# Nanobody substitutions against antitoxin HicB

The target is the bacterial antitoxin HicB: MKDVMYYKGYYGSVHFDADELIFHGKIEFIRALVSYEATDAKGLKNAFEEAVTDYLETCQAEGIEPETPFKGSLNIRLGQELHRKIAVAAQQKHVSINKFISETLNKAVNED

The starting nanobody, numbered sequentially along its chain: QVQLQESGGGLVQPGGSLRLSCAASGFTRDIQRMYWVRQAPGEGREWVSVIRNRSGTTYYADSVKGRFTIARDNVKNTLYLLMDSLKSDDTAVYYCAAEPRIFLRGEPRLHWGQGTQVTVSS

The predicted pose of the binder on its target:
Amino acid sequence: MKDVMYYKGYYGSVHFDADELIFHGKIEFIRALVSYEATDAKGLKNAFEEAVTDYLETCQAEGIEPETPFKGSLNIRLGQELHRKIAVAAQQKHVSINKFISETLNKAVNED
Amino acid sequence: QVQLQESGGGLVQPGGSLRLSCAASGFTRDIQRMYWVRQAPGEGREWVSVIRNRSGTTYYADSVKGRFTIARDNVKNTLYLLMDSLKSDDTAVYYCAAEPRIFLRGEPRLHWGQGTQVTVSS
């Protein structure tokens, strides 16, 4: 069972509030807050897709570049010793430093 | 930006009725919820009723259930509070508030009207 929706590069959460009998969620992994709600699951999916469209239109109207979740790159500071160790390990495995780091991190976030 | 203008308050006898209006203008398509909130003299603000813009689902404080009705006219962008069986305890300034669903930057904030006075007195 998936508790996340996807539309046009954006991810949306899915929640149910039993006291109010409403489905709700928000666009995840961006700094802007964009929320949506509906009385059933099909309606929630429609509301999410409309929320993404409205977010993009609002950004355009305001002259603001829409945020892109998960650009796939980030800056980190490793320190001199760790940088050297990683470079040596990557060379020994015949992969780029970037590939070595990404494979190692992928294992770390997928364990458990 | 969203602008809210309340009207319809006044002086009414116990057991009487009033209809409050809140005209919304400006940037209204992003409004997720609209509220009626009241503040009696010397007291904090008390939420009265809320309507969810998309679903139309409504909720009421226990103190007003069965006596007050919140309604929205999507064509006129107007929120109503129909108040029946009014009591002296309902005397307050009534505010309309709107909750946007998109906040591009900064923290979520409600937009508030200026309030309209309701006085229930013999």
């Amino acid at each position: 069972m998936k508790d996340v929706m996807y539309y046009k590069g954006y991810y949306g959460s899915v929640h149910f509030d039993a006291d109010e009998l409403i489905f709700h969620g928000k666009i995840e992994f961006i700094r802007a807050l964009v929320s949506y709600e509906a009385t059933d699951a099909k309606g929630l999916k429609n509301a999410f897709e409309e929320a993404v469209t409205d977010y993009l239109e609002t950004c355009q109207a305001e002259g603001i570049e829409p945020e892109t979740p998960f650009k796939g790159s980030l800056n980190i500071r490793l320190g001199q010793e760790l940088h050297r160790k990683i470079a040596v390990a990557a060379q020994q495995k015949h992969v780029s430093i970037n590939k070595f780091i990404s494979e190692t991190l992928n294992k770390a976030v997928n364990e458990d | 930006q969203v602008q809210l203008q309340e009207s319809g308050g006044g002086l009414v006898q116990p057991g009487g009725s009033l209809r409050l209006s809140c005209a919304a203008s400006g940037f209204t398509r992003d409004i997720q919820r609209m509220y009626w909130v009241r503040q009696a003299p010397g007291e904090g603000r008390e939420w009265v009723s809320v309507i969810r813009n998309r679903s139309g689902t409504t909720y009421y404080a226990d103190s007003v259930k069965g006596r007050f009705t919140i309604a929205r006219d999507n064509v006129k962008n107007t929120l109503y509070l129909l108040m029946d069986s009014l009591k002296s305890d309902d005397t307050a300034v009534y505010y309309c508030a709107a909750e946007p669903r998109i906040f591009l930057r900064g923290e979520p904030r409600l937009h508030w009207g200026q309030g309209t006075q309701v006085t229930v007195s013999s």

Nothing here is measured in an assay; all structures and effects on binding are a model's predictions.

## The CDR loops and the target's acidic face

Q: The starting nanobody is the first template. In its CDR3, R101 pairs backbone to backbone with target S35, rests against S35, A51 and D54, and forms a salt bridge with D54. Is complex formation predicted to be favoured or disfavoured by R101E?

A: Strongly disfavoured, so the template stays. The model finds no reliable placement for this design, probably because the substitution turns attraction to target D54 into repulsion.

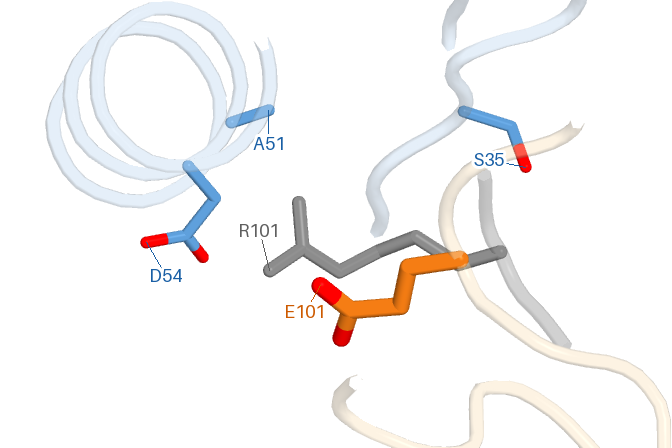
R101E beside target S35, A51 and D54, with the old side chain gray, the new one orange and target residues blue. Throughout, dashed lines are the polar contacts of just the one model drawn; the text follows the consensus of the predictions, so the two can differ.

Q: In CDR2, binder R52 forms salt bridges with target E20 and E37 and lies against I22 and E37. After R52A, is the binder expected to attach better than before?

A: No, it is expected to attach less well. No dependable bound structure emerges. Alanine is presumably too short to reach the surface that arginine covers.

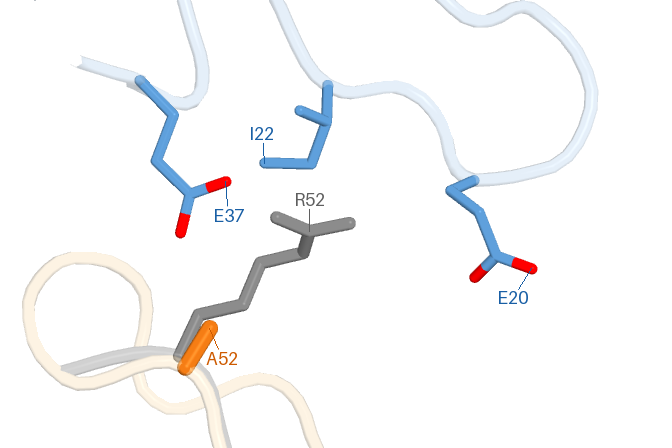
R52A with target E20, I22 and E37.

Q: Binder L104, in CDR3, nestles against Y55, T58 and E62 on a target helix. Is predicted binding better after L104N, or not?

A: Not better. It is far worse, and the model cannot settle on a complex. Asparagine is close to leucine in size, which suggests that nonpolar character is what goes missing.

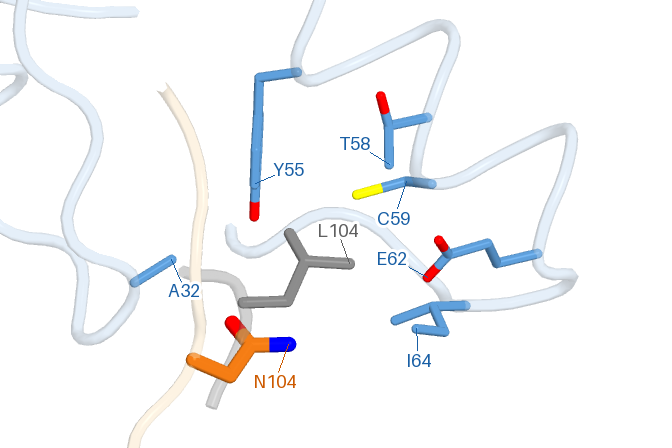
L104N among target Y55, T58, E62 and I64.

Q: Binder D30, in CDR1, sits close to target D54, another acid. Which direction does predicted binding move with D30S?

A: Upward, and this design becomes the template. S30 makes no lasting contact with the target, so the gain probably comes from removing repulsion between neighbouring negative charges.

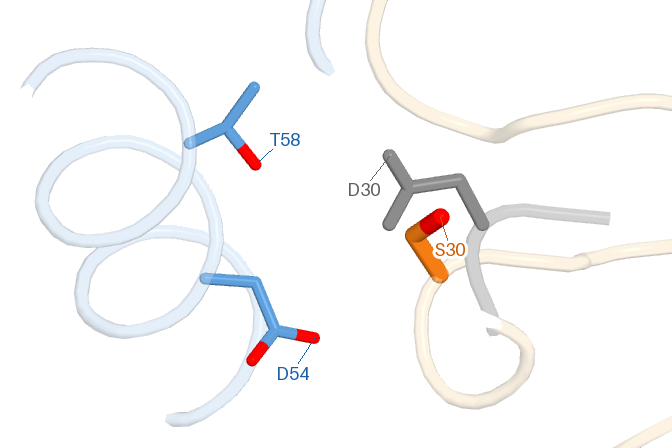
D30S near target D54 and T58.

## CDR3 against the target helix

Q: The template, now carrying S30, still has L104 against target Y55, T58 and E62. Does the model favour or disfavour complex formation with L104Y?

A: It disfavours it. Y104 lies against target A32 instead, while salt bridges disappear from binder R29 to target D54 and E57, and from binder R52 to target E20. The ring may fit poorly in leucine's place and shift the whole binder.

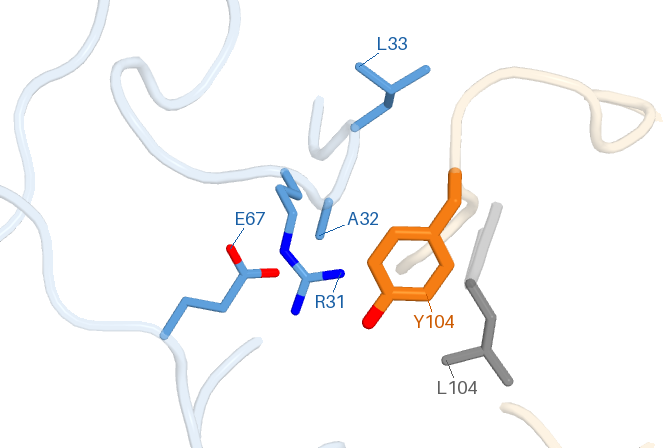
L104Y, with the old binder laid onto the new pose, near target R31, A32, L33 and E67.

Q: L104D puts an acid in place of the same helix-facing leucine. Is the binder predicted to attach better than the template does?

A: No, less well. D104 finds no stable partner. Binder R29 trades target D54 and E57 for E62, and packing shifts around target V34 and E37. A carboxylate seems ill suited to a partly nonpolar patch beside target E62, though the contacts do not explain why asparagine cost more on the earlier template.

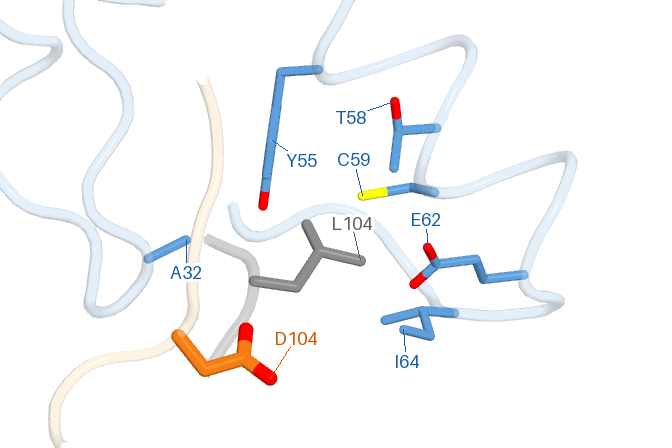
L104D among target Y55, T58, E62 and I64.

Q: Binder I102 fits between V34 on a target strand and D54, Y55 and T58 on the helix. Is modelled binding better after I102F, or not?

A: Not at all; it is far worse, with no convincing bound arrangement. Phenylalanine is also hydrophobic, so the likely problem is the size and shape of its rigid ring.

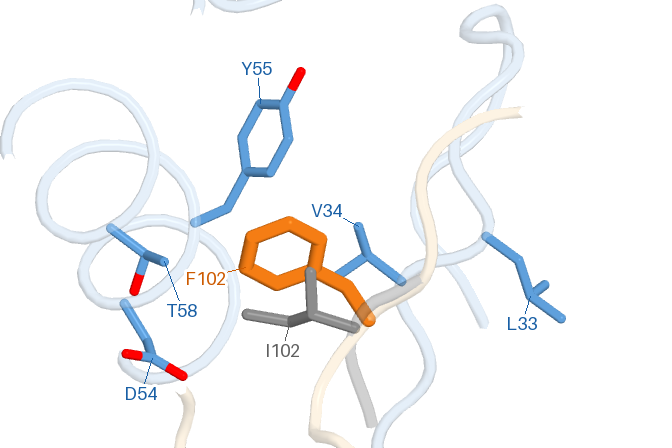
I102F with target L33, V34, D54, Y55 and T58.

## CDR1 and CDR3 along the target strand

Q: Binder Q32, in CDR1, hydrogen-bonds to target S35 and leans on E37. Which way does computed binding move with Q32R?

A: Nowhere; it stays about flat, and the template keeps Q32. R32 gains a salt bridge with target E37 while binder R33 loses its own. One arginine appears simply to take over from the other.

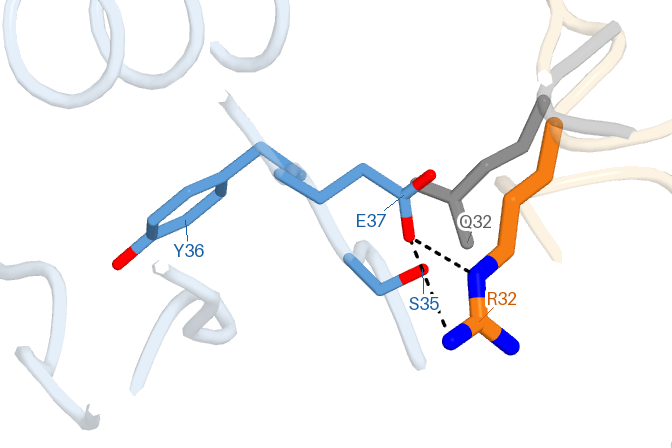
Q32R beside target S35, Y36 and E37.

Q: Q32A removes most of the side chain that meets target S35 and E37. Is complex formation favoured or disfavoured in the prediction?

A: Neither; it is essentially unaffected. Binder A32 has no persistent target contact, and binder R101 no longer rests on target A51. Glutamine's hydrogen bond seems to add little, perhaps because water can serve those polar groups about as well.

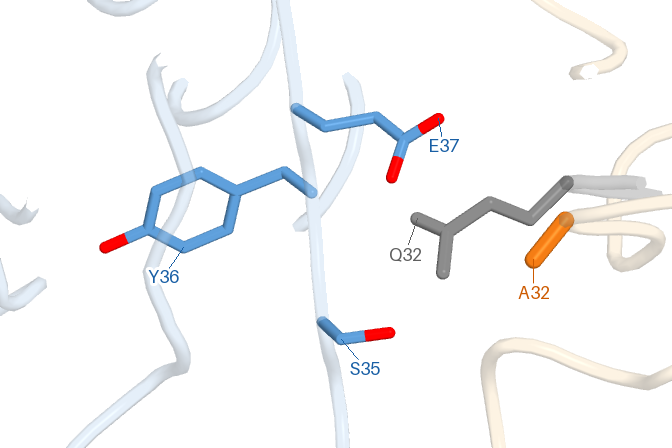
Q32A beside target S35, Y36 and E37.

Q: I102E puts a charge where the binder's isoleucine touches target V34, D54, Y55 and T58. Is this design expected to attach better than the template?

A: No, far less well. The model gives no trustworthy complex. Glutamate would probably have to shed water in a largely nonpolar site while facing the like charge of target D54.

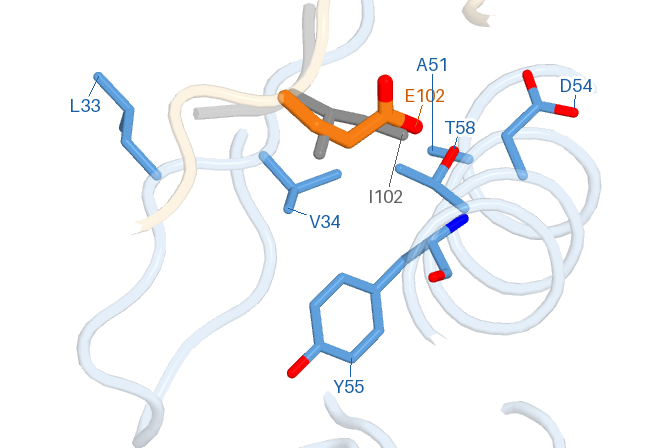
I102E with target V34, A51, D54, Y55 and T58.

Q: Binder R105, in CDR3, has no consistent contact with the target. Is predicted binding better after R105G, or not?

A: Better, yes, and G105 joins the template. It only grazes target R31, but new hydrogen bonds run from binder Q32 to the backbone of target Y36 and from binder R101 to that of target A47. Glycine may let the loop settle more comfortably, or it may help by removing a positive charge near target R31.

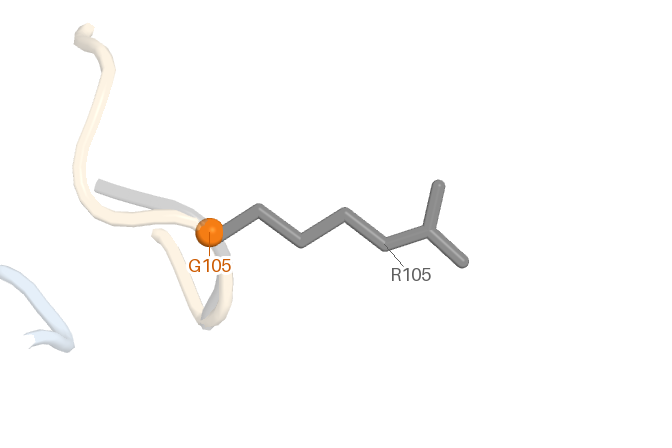
R105G, with no target residue close enough to be drawn.

Q: Next door, binder G106 brushes the target loop at R31, A32 and L33. Which direction does predicted binding take with G106K?

A: Downward. K106 hydrogen-bonds to the backbone of target I30 and R31 and lies against R31 and A32. However, binder Q32 loses its bond to target Y36, and binder P108 leaves target L33. The added contacts apparently do not repay the disturbance to the existing fit.

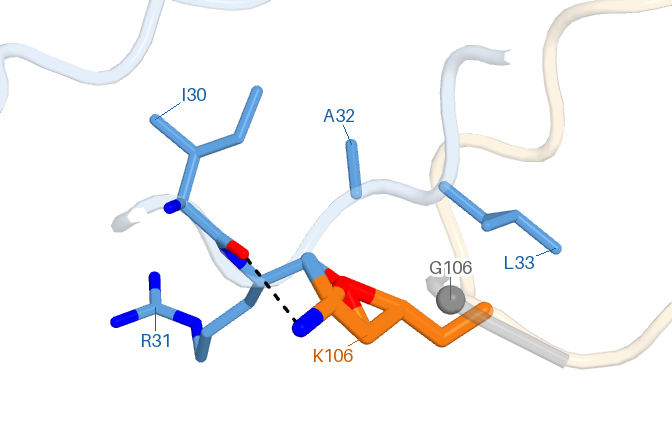
G106K beside target I30, R31, A32 and L33.

Q: In the current template, Q32 hydrogen-bonds to target S35 and the Y36 backbone, and touches E37. Is complex formation predicted to be favoured or disfavoured by Q32H?

A: Neither, so the template is unchanged. H32 lies along target S35, Y36 and E37, and binder S30 gains a hydrogen bond to target D54. Meanwhile binder R101 loses its salt bridge to D54, and binder R54 and I102 lose touch with target A38 and T58, respectively. Gains and losses plausibly cancel.

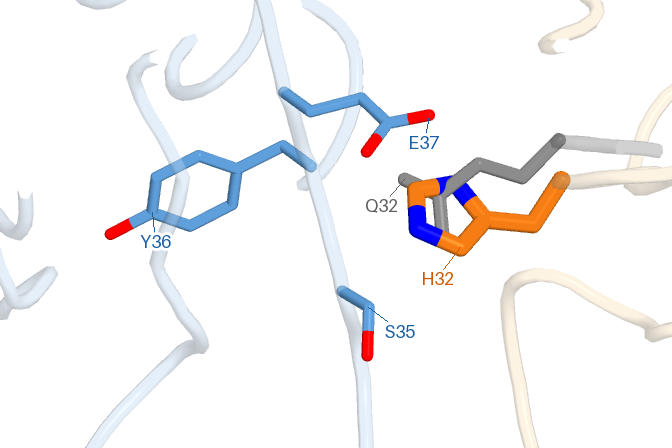
Q32H beside target S35, Y36 and E37.

Q: Q32Y replaces that same glutamine, facing target S35, Y36 and E37, with tyrosine. Does the modelled binder attach better than before?

A: Yes, it is predicted to attach better, and Y32 enters the template. The ring covers the same residues as histidine, and binder S30 again bonds to target D54. Binder R29 gives up target E57 for packing on T58 and a salt bridge with E62, while binder R33 and R52 lose their bridges to target E37. Tyrosine may outdo histidine because it offers a broader surface and leaves the bridge from binder R101 to target D54 intact.

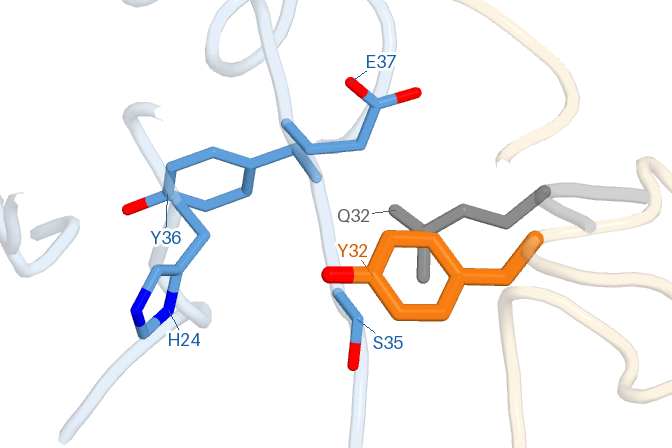
Q32Y with target H24, S35, Y36 and E37.

## CDR1 and CDR3 around target T58

Q: Binder R29 now rests on target T58 and forms a salt bridge with E62. Is computed binding better after R29H, or not?

A: Not better, but far worse. H29 only skims target D54 and T58, although binder R101 picks up a hydrogen bond to the backbone of target A47. Shorter and mostly uncharged, histidine probably cannot replace arginine's reach to target E62.

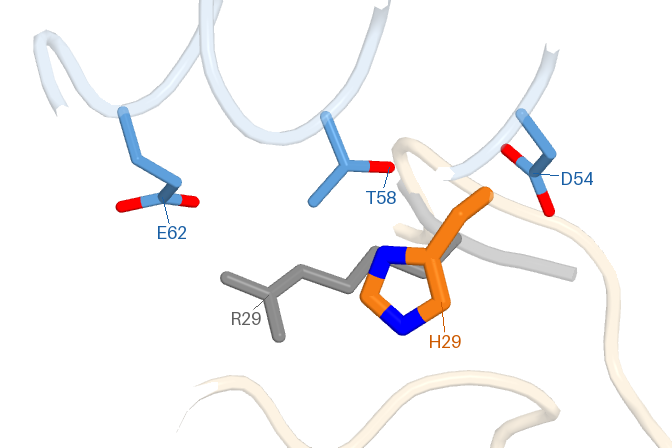
R29H near target D54, T58 and E62.

Q: The template's I102 touches target V34, D54 and Y55. Which direction does predicted binding move with I102T?

A: Sharply downward, and the binder's position becomes uncertain. Threonine keeps isoleucine's branching but is smaller and more polar. Taken with phenylalanine and glutamate, this suggests that the site needs both a hydrophobic side chain and a close match in shape.

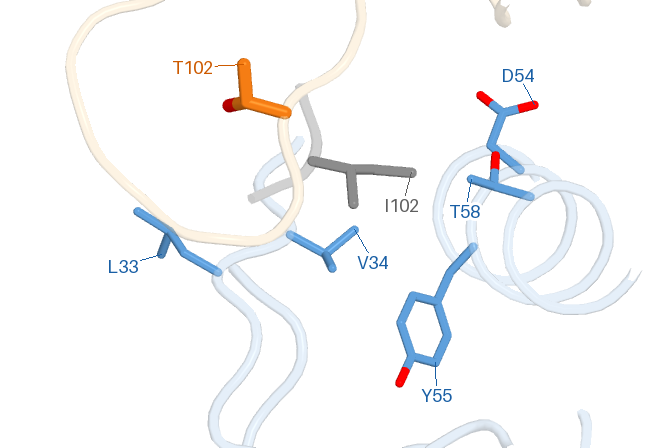
I102T with target L33, V34, D54, Y55 and T58.

## CDR2 around target E37

Q: Binder R54 lies on target A47, forms a salt bridge with E50, and hydrogen-bonds through its own backbone to E37. Is modelled complex formation favoured or disfavoured by R54K?

A: Strongly disfavoured. K54 keeps only the salt bridge. Binder S55 also loses its hydrogen bonds to target E37, and binder R52 comes off target I22. Charge alone seems insufficient: arginine's broad, flat end may help hold this part of CDR2 in position.

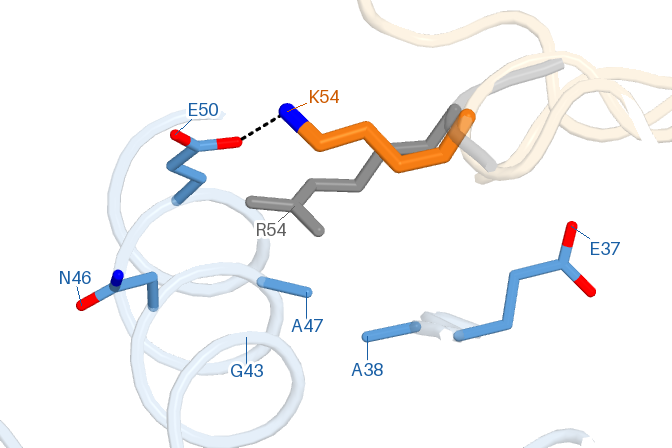
R54K with target E37, A38, A47 and E50.

Q: Binder R52 retains a salt bridge with target E20 and packing against I22 and E37. After R52Y, is the binder expected to attach better?

A: Yes, the prediction improves, and this design becomes the template. Y52 hydrogen-bonds to target E20 and spreads over E20, I22 and E37. Binder S55 gains contact with target A38, and binder Y59 with target D19. Unlike alanine, tyrosine fills the space and offers a polar tip, which seems to outweigh the lost charge.

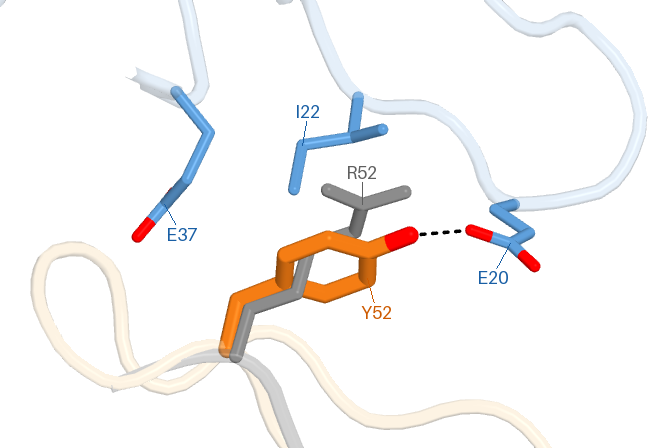
R52Y with target E20, I22 and E37.

Q: Y52E exchanges that ring, which covers target E20, I22 and E37, for an acid. Is predicted binding better afterwards, or not?

A: No, it is far worse, and the template keeps Y52. E52 still touches target E37 but brings a like charge close to it. Binder S55 and Y59 lose their added packing, and binder R29 loses its bridge to target E62. Repulsion and loss of the ring probably both contribute.

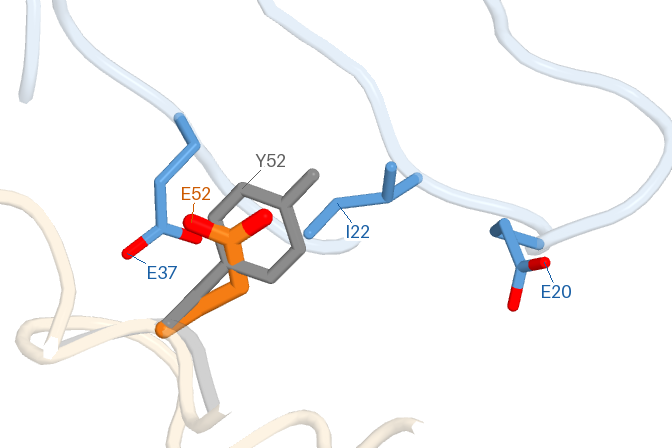
Y52E with target E20, I22 and E37.

## The whole interface

The best design carries D30S, Q32Y, R52Y and R105G. It is predicted to bind far better than the starting nanobody, and its interface is modelled with confidence.

Its sequence is: QVQLQESGGGLVQPGGSLRLSCAASGFTRSIYRMYWVRQAPGEGREWVSVIYNRSGTTYYADSVKGRFTIARDNVKNTLYLLMDSLKSDDTAVYYCAAEPRIFLGGEPRLHWGQGTQVTVSS

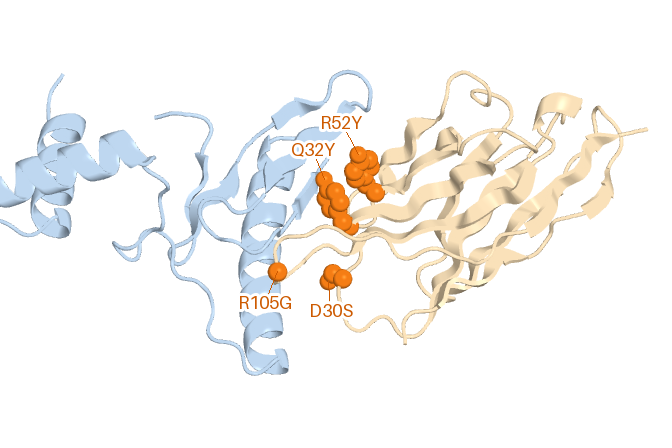
The whole final complex, with the target pale blue, the binder pale orange and the side chains that differ from the start as orange spheres.

The predictions favour a CDR3 that pairs its backbone with target S35 and L33, through binder R101 and F103, while setting side chains against the helix. They prefer arginine at binder position 101 beside target D54, isoleucine at 102 between target V34 and Y55, and leucine at 104 against target Y55, T58, E62 and I64. Glycine is preferred to the long, basic residues compared with it at binder positions 105 and 106.

In the binder's CDR1, they favour arginine at 29 to reach target E62, a neutral serine at 30 beside target D54, and tyrosine at 32 over the target strand, although this last position tolerates varied side chains. In CDR2, they favour tyrosine at 52 across target E20, I22 and E37, and arginine rather than lysine at 54 against target A47 and E50.

The predictions argue against acids facing this acidic surface, against polar or aromatic replacements at binder positions 102 and 104, and against a tiny side chain at 52. Added positive charge brings no automatic gain in predicted binding, and a new contact is best weighed against whatever it displaces elsewhere.